Mutations in a nanobody designed against a YgjP-like protein

The target is a YgjP-like metallopeptidase domain-containing protein from the Chryseobacterium group.

Target sequence: MVIKWMEKRWGSCTRNGKITLNTELVKAPKVCIEYVMVHELCHLVIRNHTKDFYDLQAKIFPDWQKWKEKLEKTLA

Starting nanobody, numbered sequentially rather than by an antibody scheme: DVQLQESGGGSVQAGGSLTLSCTASGLVDNILLTGWYRQAPGKERELIATINFLGRINYKDSVQGRFIITRDNTGDNTKSTVTLQMNRLKPEDTAVYYCNTFSLRTGRDTWGQGTRVTVSS

All structures and binding outcomes described here are predicted, and none has been measured.

The first mutant carries N52F in CDR2, where Asn52 hydrogen-bonds to the backbone of target Ile60. The modelled interaction gets much weaker, so the starting design remains the template. No reliable pose emerges. Phenylalanine cannot make the hydrogen bond, and its ring may be too bulky for the site.

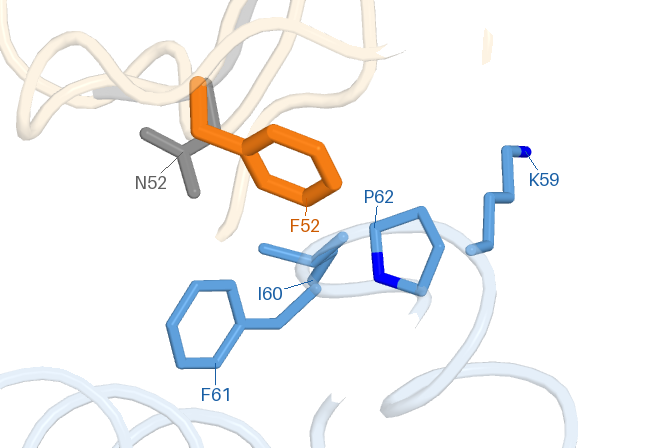
N52F is laid onto the starting pose near target Lys59, Ile60, Phe61 and Pro62, with the old side chain gray, the new one orange and target residues blue. Here and below, any dashes link polar atoms that lie close in one sampled model; the text counts only contacts that most of the models share.

L104W changes a CDR3 leucine that rests against target Leu44. The calculation favors this mutant, which becomes the template. Trp104 keeps Leu44 and reaches target Asn16 and Gly17, while binder Leu32 and Leu54 pick up target Leu41 and Met37, respectively. The broad indole probably bridges the target's helix and the neighboring loop and strand.

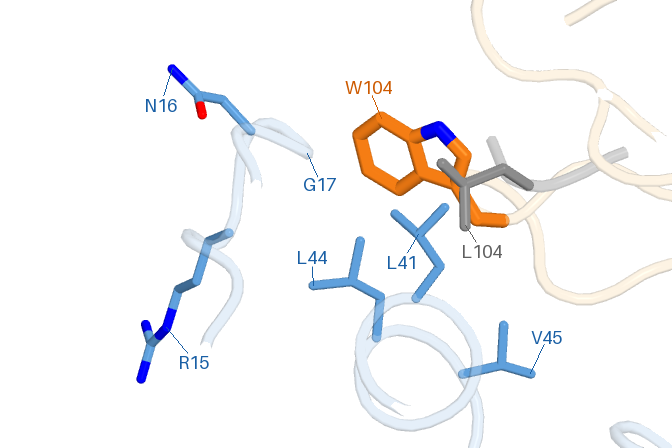
L104W is shown with target Asn16, Gly17 and Leu44.

N52L and W104T together replace the asparagine bonded to target Ile60 and the tryptophan spanning target Asn16, Gly17 and Leu44. The predicted effect is neutral, and the template stands. Leu52 meets target Val38 and Phe61, and Thr104 meets target Leu44 and Val45. Binder Phe102 gains Ile60, while binder Leu33, Phe53 and Asn58 each lose a partner. The nanobody may settle differently, with the new packing offsetting the losses.

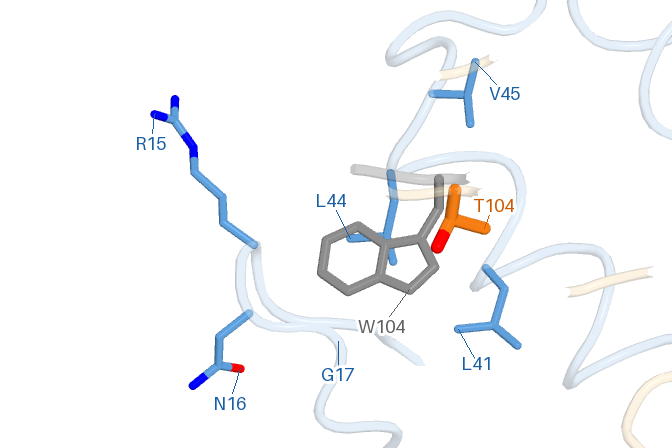
W104T is shown with target Asn16, Gly17, Leu44 and Val45.

The next mutant combines L33F and D109Y. Leu33 in CDR1 lies against target Lys59 and Ile60, and Asp109 in CDR3 forms a salt bridge with the same lysine. It is expected to be a far weaker binder and is dropped. Phe33 keeps the leucine's partners, and Tyr109 packs against Lys59 and hydrogen-bonds to it. The lost charge pair, crowding by the rings, or both could be responsible.

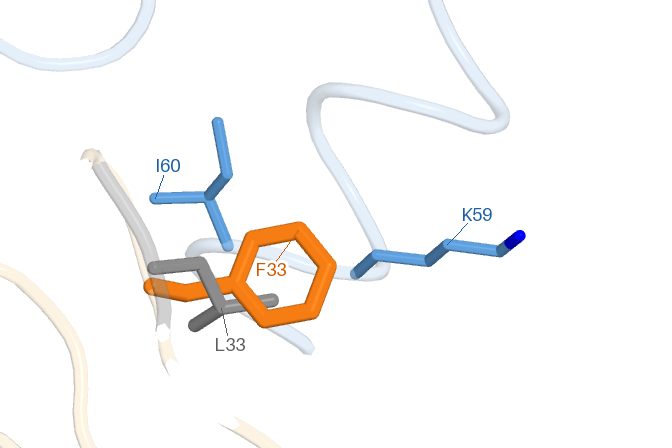
L33F is shown with target Lys59 and Ile60.

N58T alters a CDR2 residue touching target Pro62, and W104L accompanies it, removing the indole beside target Asn16, Gly17 and Leu44. The calculation disfavors the pair. Thr58 still touches Pro62, but Leu104 reaches only Leu44, and the contacts gained by binder Leu32 and Leu54 disappear. This reverses the changes seen with L104W, making position 104 the likelier cause, although the threonine may contribute.

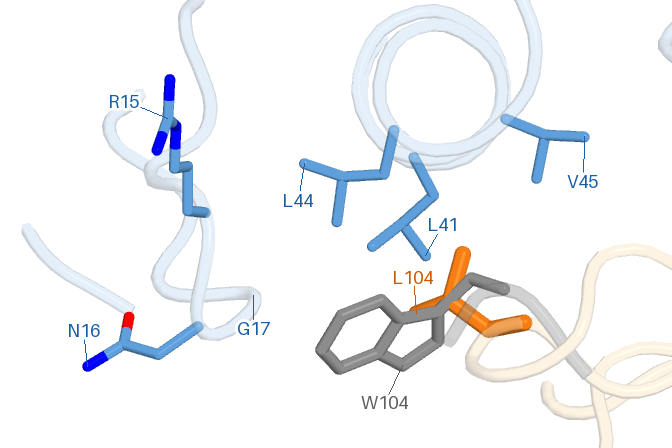
W104L is shown with target Asn16, Gly17 and Leu44.

T50I changes a CDR2 threonine that has no consistent contact with the target. The predicted effect is negative, so Thr50 stays. Ile50 only grazes target Lys59, and the contacts offer no clear explanation for the decline.

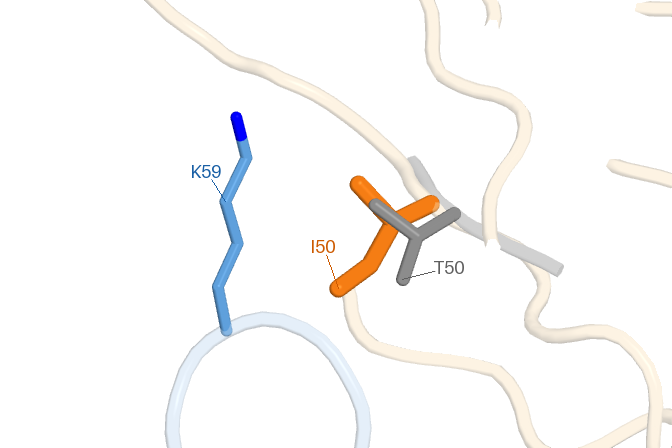
T50I is shown with target Lys59.

L33V shortens the side chain lying against target Lys59 and Ile60. The modelled interaction is essentially unchanged, and the template keeps Leu33. Val33 touches the same residues, and binder Asn100 gains a hydrogen bond to Lys59. A smaller aliphatic group seems sufficient here.

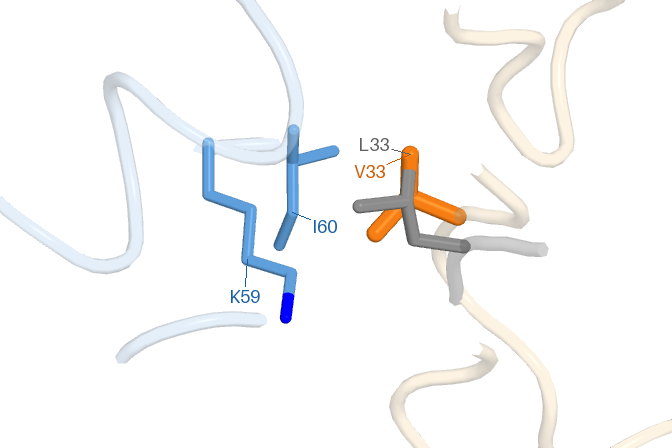
L33V is shown with target Lys59 and Ile60.

N58S trims the asparagine that meets target Pro62. The calculation has no real preference, and the mutation is not retained. Ser58 makes only marginal contact with the proline, which suggests that this packing contributes little.

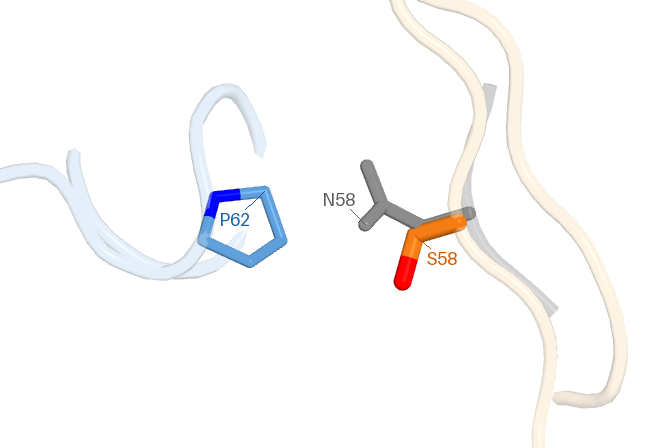
N58S is shown with target Pro62.

F53Y adds a hydroxyl to the CDR2 ring that sits on target Val38 and Leu41, while D109R reverses the charge paired with target Lys59. The predicted effect is strongly negative, and both are discarded. The complex has no dependable pose. An arginine could repel the lysine, and a hydroxyl could be costly to bury on a nonpolar patch, but this mutant cannot separate the two.

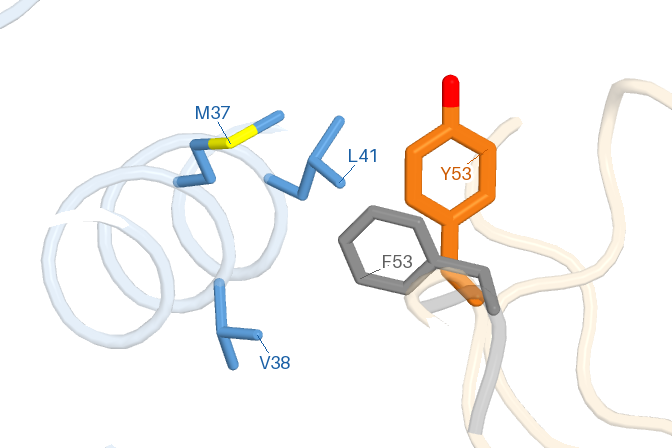
F53Y is shown with target Met37, Val38 and Leu41.

F53L and L54F exchange neighboring side chains in CDR2. In the template, Phe53 contacts target Val38 and Leu41, and Leu54 contacts target Glu34 and Met37. The modelled interaction gets stronger, and this mutant becomes the template. Leu53 only brushes target Val38, Leu41 and Ile60, whereas Phe54 covers Glu34, Met37 and Val38. The ring may fit the helix better from its new position, though neither mutation is tested alone.

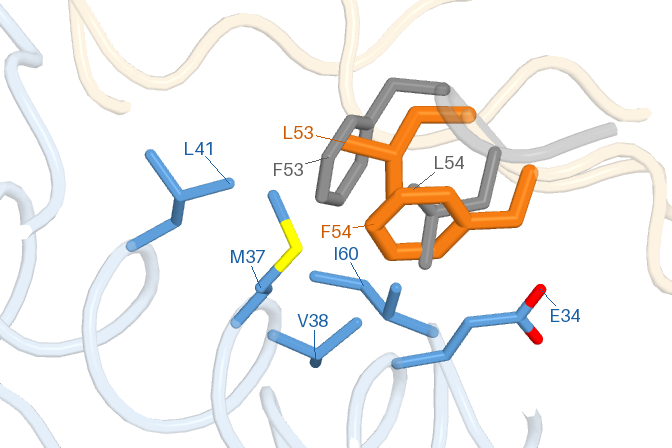
F53L and L54F are shown with target Glu34, Met37, Val38, Leu41 and Ile60.

F54N puts a small polar residue in place of the ring on target Glu34, Met37 and Val38. The mutant is expected to bind about as well as the template, which keeps Phe54. Asn54 touches only Glu34. The ring's extra packing therefore appears dispensable, and the preceding gain may owe something to Leu53.

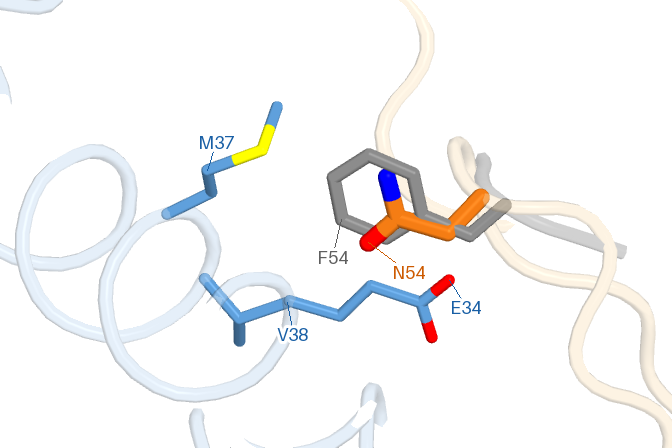
F54N is shown with target Glu34, Met37 and Val38.

F54Y adds a hydroxyl to that same ring and comes with R56K. Binder Arg56 forms a salt bridge with target Glu34 and lies against target Val31 and Phe61. This mutant is disfavored by the calculation and set aside. Tyr54 keeps the phenylalanine's partners, but Lys56 leaves Glu34 and Val31 and pairs with target Asp63, while still touching Phe61. Binder Trp104 loses target Asn16, and binder Asp109 loses its salt bridge. The redirected charge may shift the whole nanobody, although the hydroxyl cannot be ruled out.

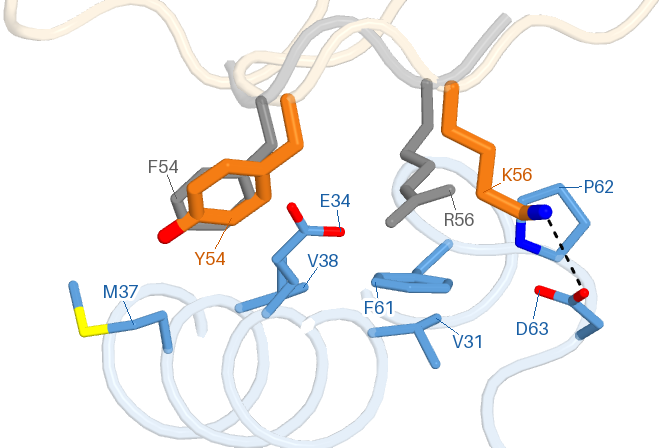
F54Y and R56K are shown with target Val31, Glu34, Met37, Val38, Phe61 and Asp63.

L32Y enlarges a CDR1 residue that contacts target Leu41 and Ile60, and G107Q adds a side chain where CDR3 just skims target Val45. Predicted binding falls sharply, leaving the template in place. The mutant cannot be positioned with confidence. Tyrosine may overfill a snug hydrophobic site, or the loop may need glycine's small size and flexibility.

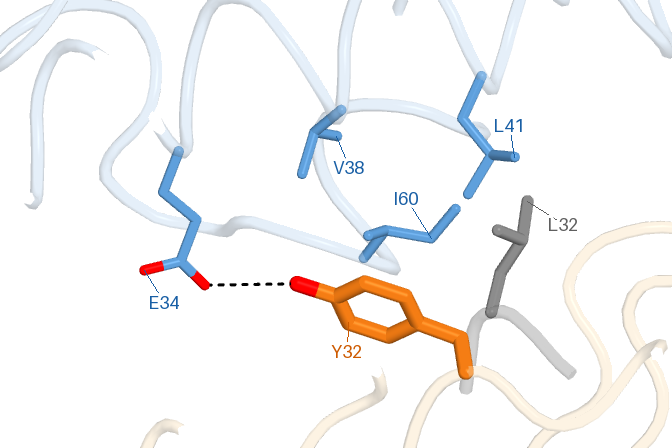
L32Y is shown with target Glu34, Val38, Leu41 and Ile60.

N58D places a negative charge beside target Pro62, and F102H replaces the CDR3 ring that rests on target Val45 and Leu56. A weaker binder is expected, and neither mutation is kept. Asp58 still meets Pro62, but His102 retains only Leu56, and binder Asp109 no longer pairs with target Lys59. The more polar histidine plausibly suits these aliphatic residues less well, though the aspartate may share the cost.

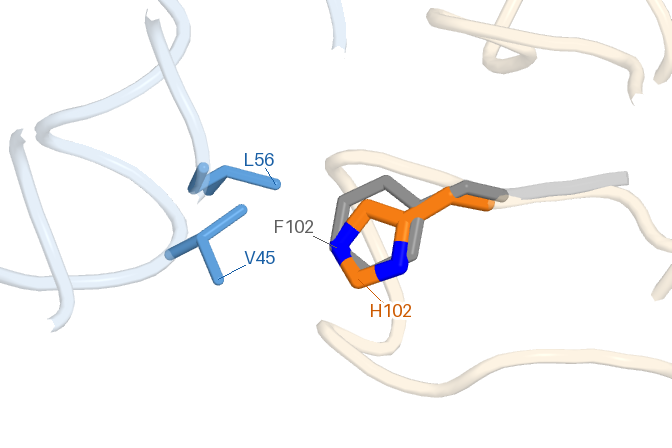
F102H is shown with target Val45 and Leu56.

N58S and W104L together shrink the residue at target Pro62 and the one spanning target Asn16, Gly17 and Leu44. The modelled interaction gets weaker, so the template is retained. Ser58 hardly reaches Pro62, and Leu104 contacts target Leu41 and Leu44 but gives up Asn16 and Gly17. Binder Leu32 also loses Leu41. Because N58S was neutral on the earlier template, removal of the indole is the probable cause.

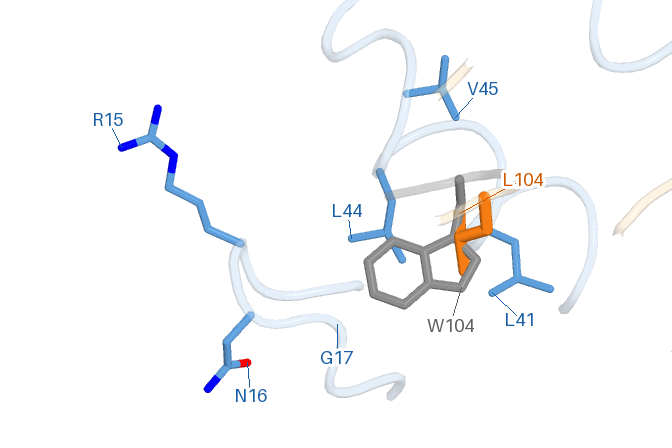
W104L is shown with target Asn16, Gly17, Leu41 and Leu44.

N52L, now alone, replaces the asparagine that packs against target Ile60 and hydrogen-bonds to its backbone. The calculation strongly disfavors it, and Asn52 stays. No convincing pose is found, plausibly because the hydrogen bond helps anchor CDR2. Leucine was tolerated alongside W104T on the earlier template, so the need for this bond seems to depend on the surrounding residues.

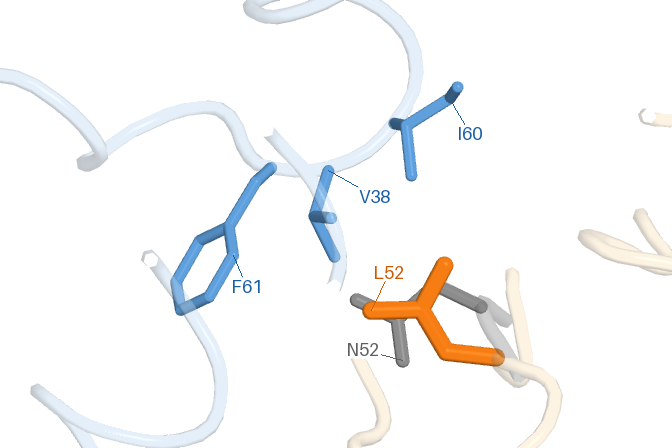
N52L is shown with target Val38, Ile60 and Phe61.

N58S, applied alone to the current template, again shortens the side chain at target Pro62. The predicted effect is negligible, and Asn58 is kept. Ser58 only grazes the proline, and the salt bridge from binder Asp109 to target Lys59 is lost, suggesting that neither contact is essential. The result also supports attributing the decline of the N58S and W104L mutant to position 104.

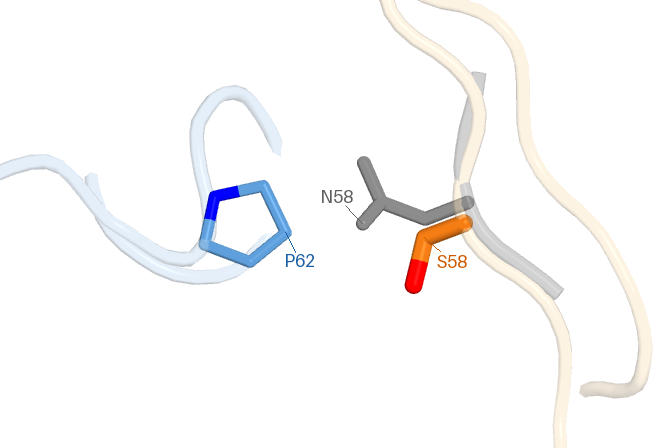
N58S is shown with target Pro62.

The best design overall carries F53L, L54F and L104W. It is expected to be a much stronger binder than the starting nanobody, and its interface is predicted with moderate confidence.

Final sequence: DVQLQESGGGSVQAGGSLTLSCTASGLVDNILLTGWYRQAPGKERELIATINLFGRINYKDSVQGRFIITRDNTGDNTKSTVTLQMNRLKPEDTAVYYCNTFSWRTGRDTWGQGTRVTVSS

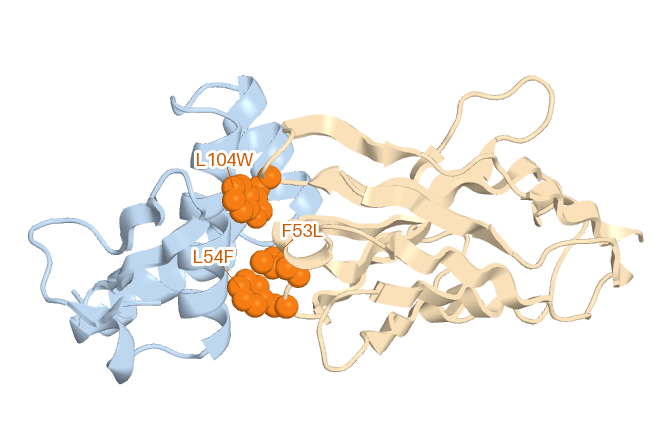
The final complex is shown with the target pale blue, the binder pale orange and the side chains that differ from the start as orange spheres.

The predictions favor a binder that covers the target's hydrophobic helical surface and secures its edges. The clearest preferences are tryptophan over leucine at binder position 104, reaching from target Leu44 to Asn16 and Gly17, and Asn52, bonded to the backbone of target Ile60. Binder Leu53 with Phe54 is favored along the helix bearing target Met37, Val38 and Leu41, although position 54 also accepts asparagine. Position 33 takes leucine or valine, and position 58 asparagine or serine.

Evidence from double mutants more tentatively supports keeping binder Leu32 on target Leu41 and Ile60, Phe102 on target Val45 and Leu56, Arg56 at target Glu34, Asp109 near target Lys59, and glycine at 107. The predictions argue against isoleucine at 50 and against a hydrophobic replacement for Asn52 on its own. Larger aromatic residues at 32, 33 or 53, and tyrosine or arginine at 109, occur only in strongly disfavored pairs and are best avoided, although their individual effects are unresolved.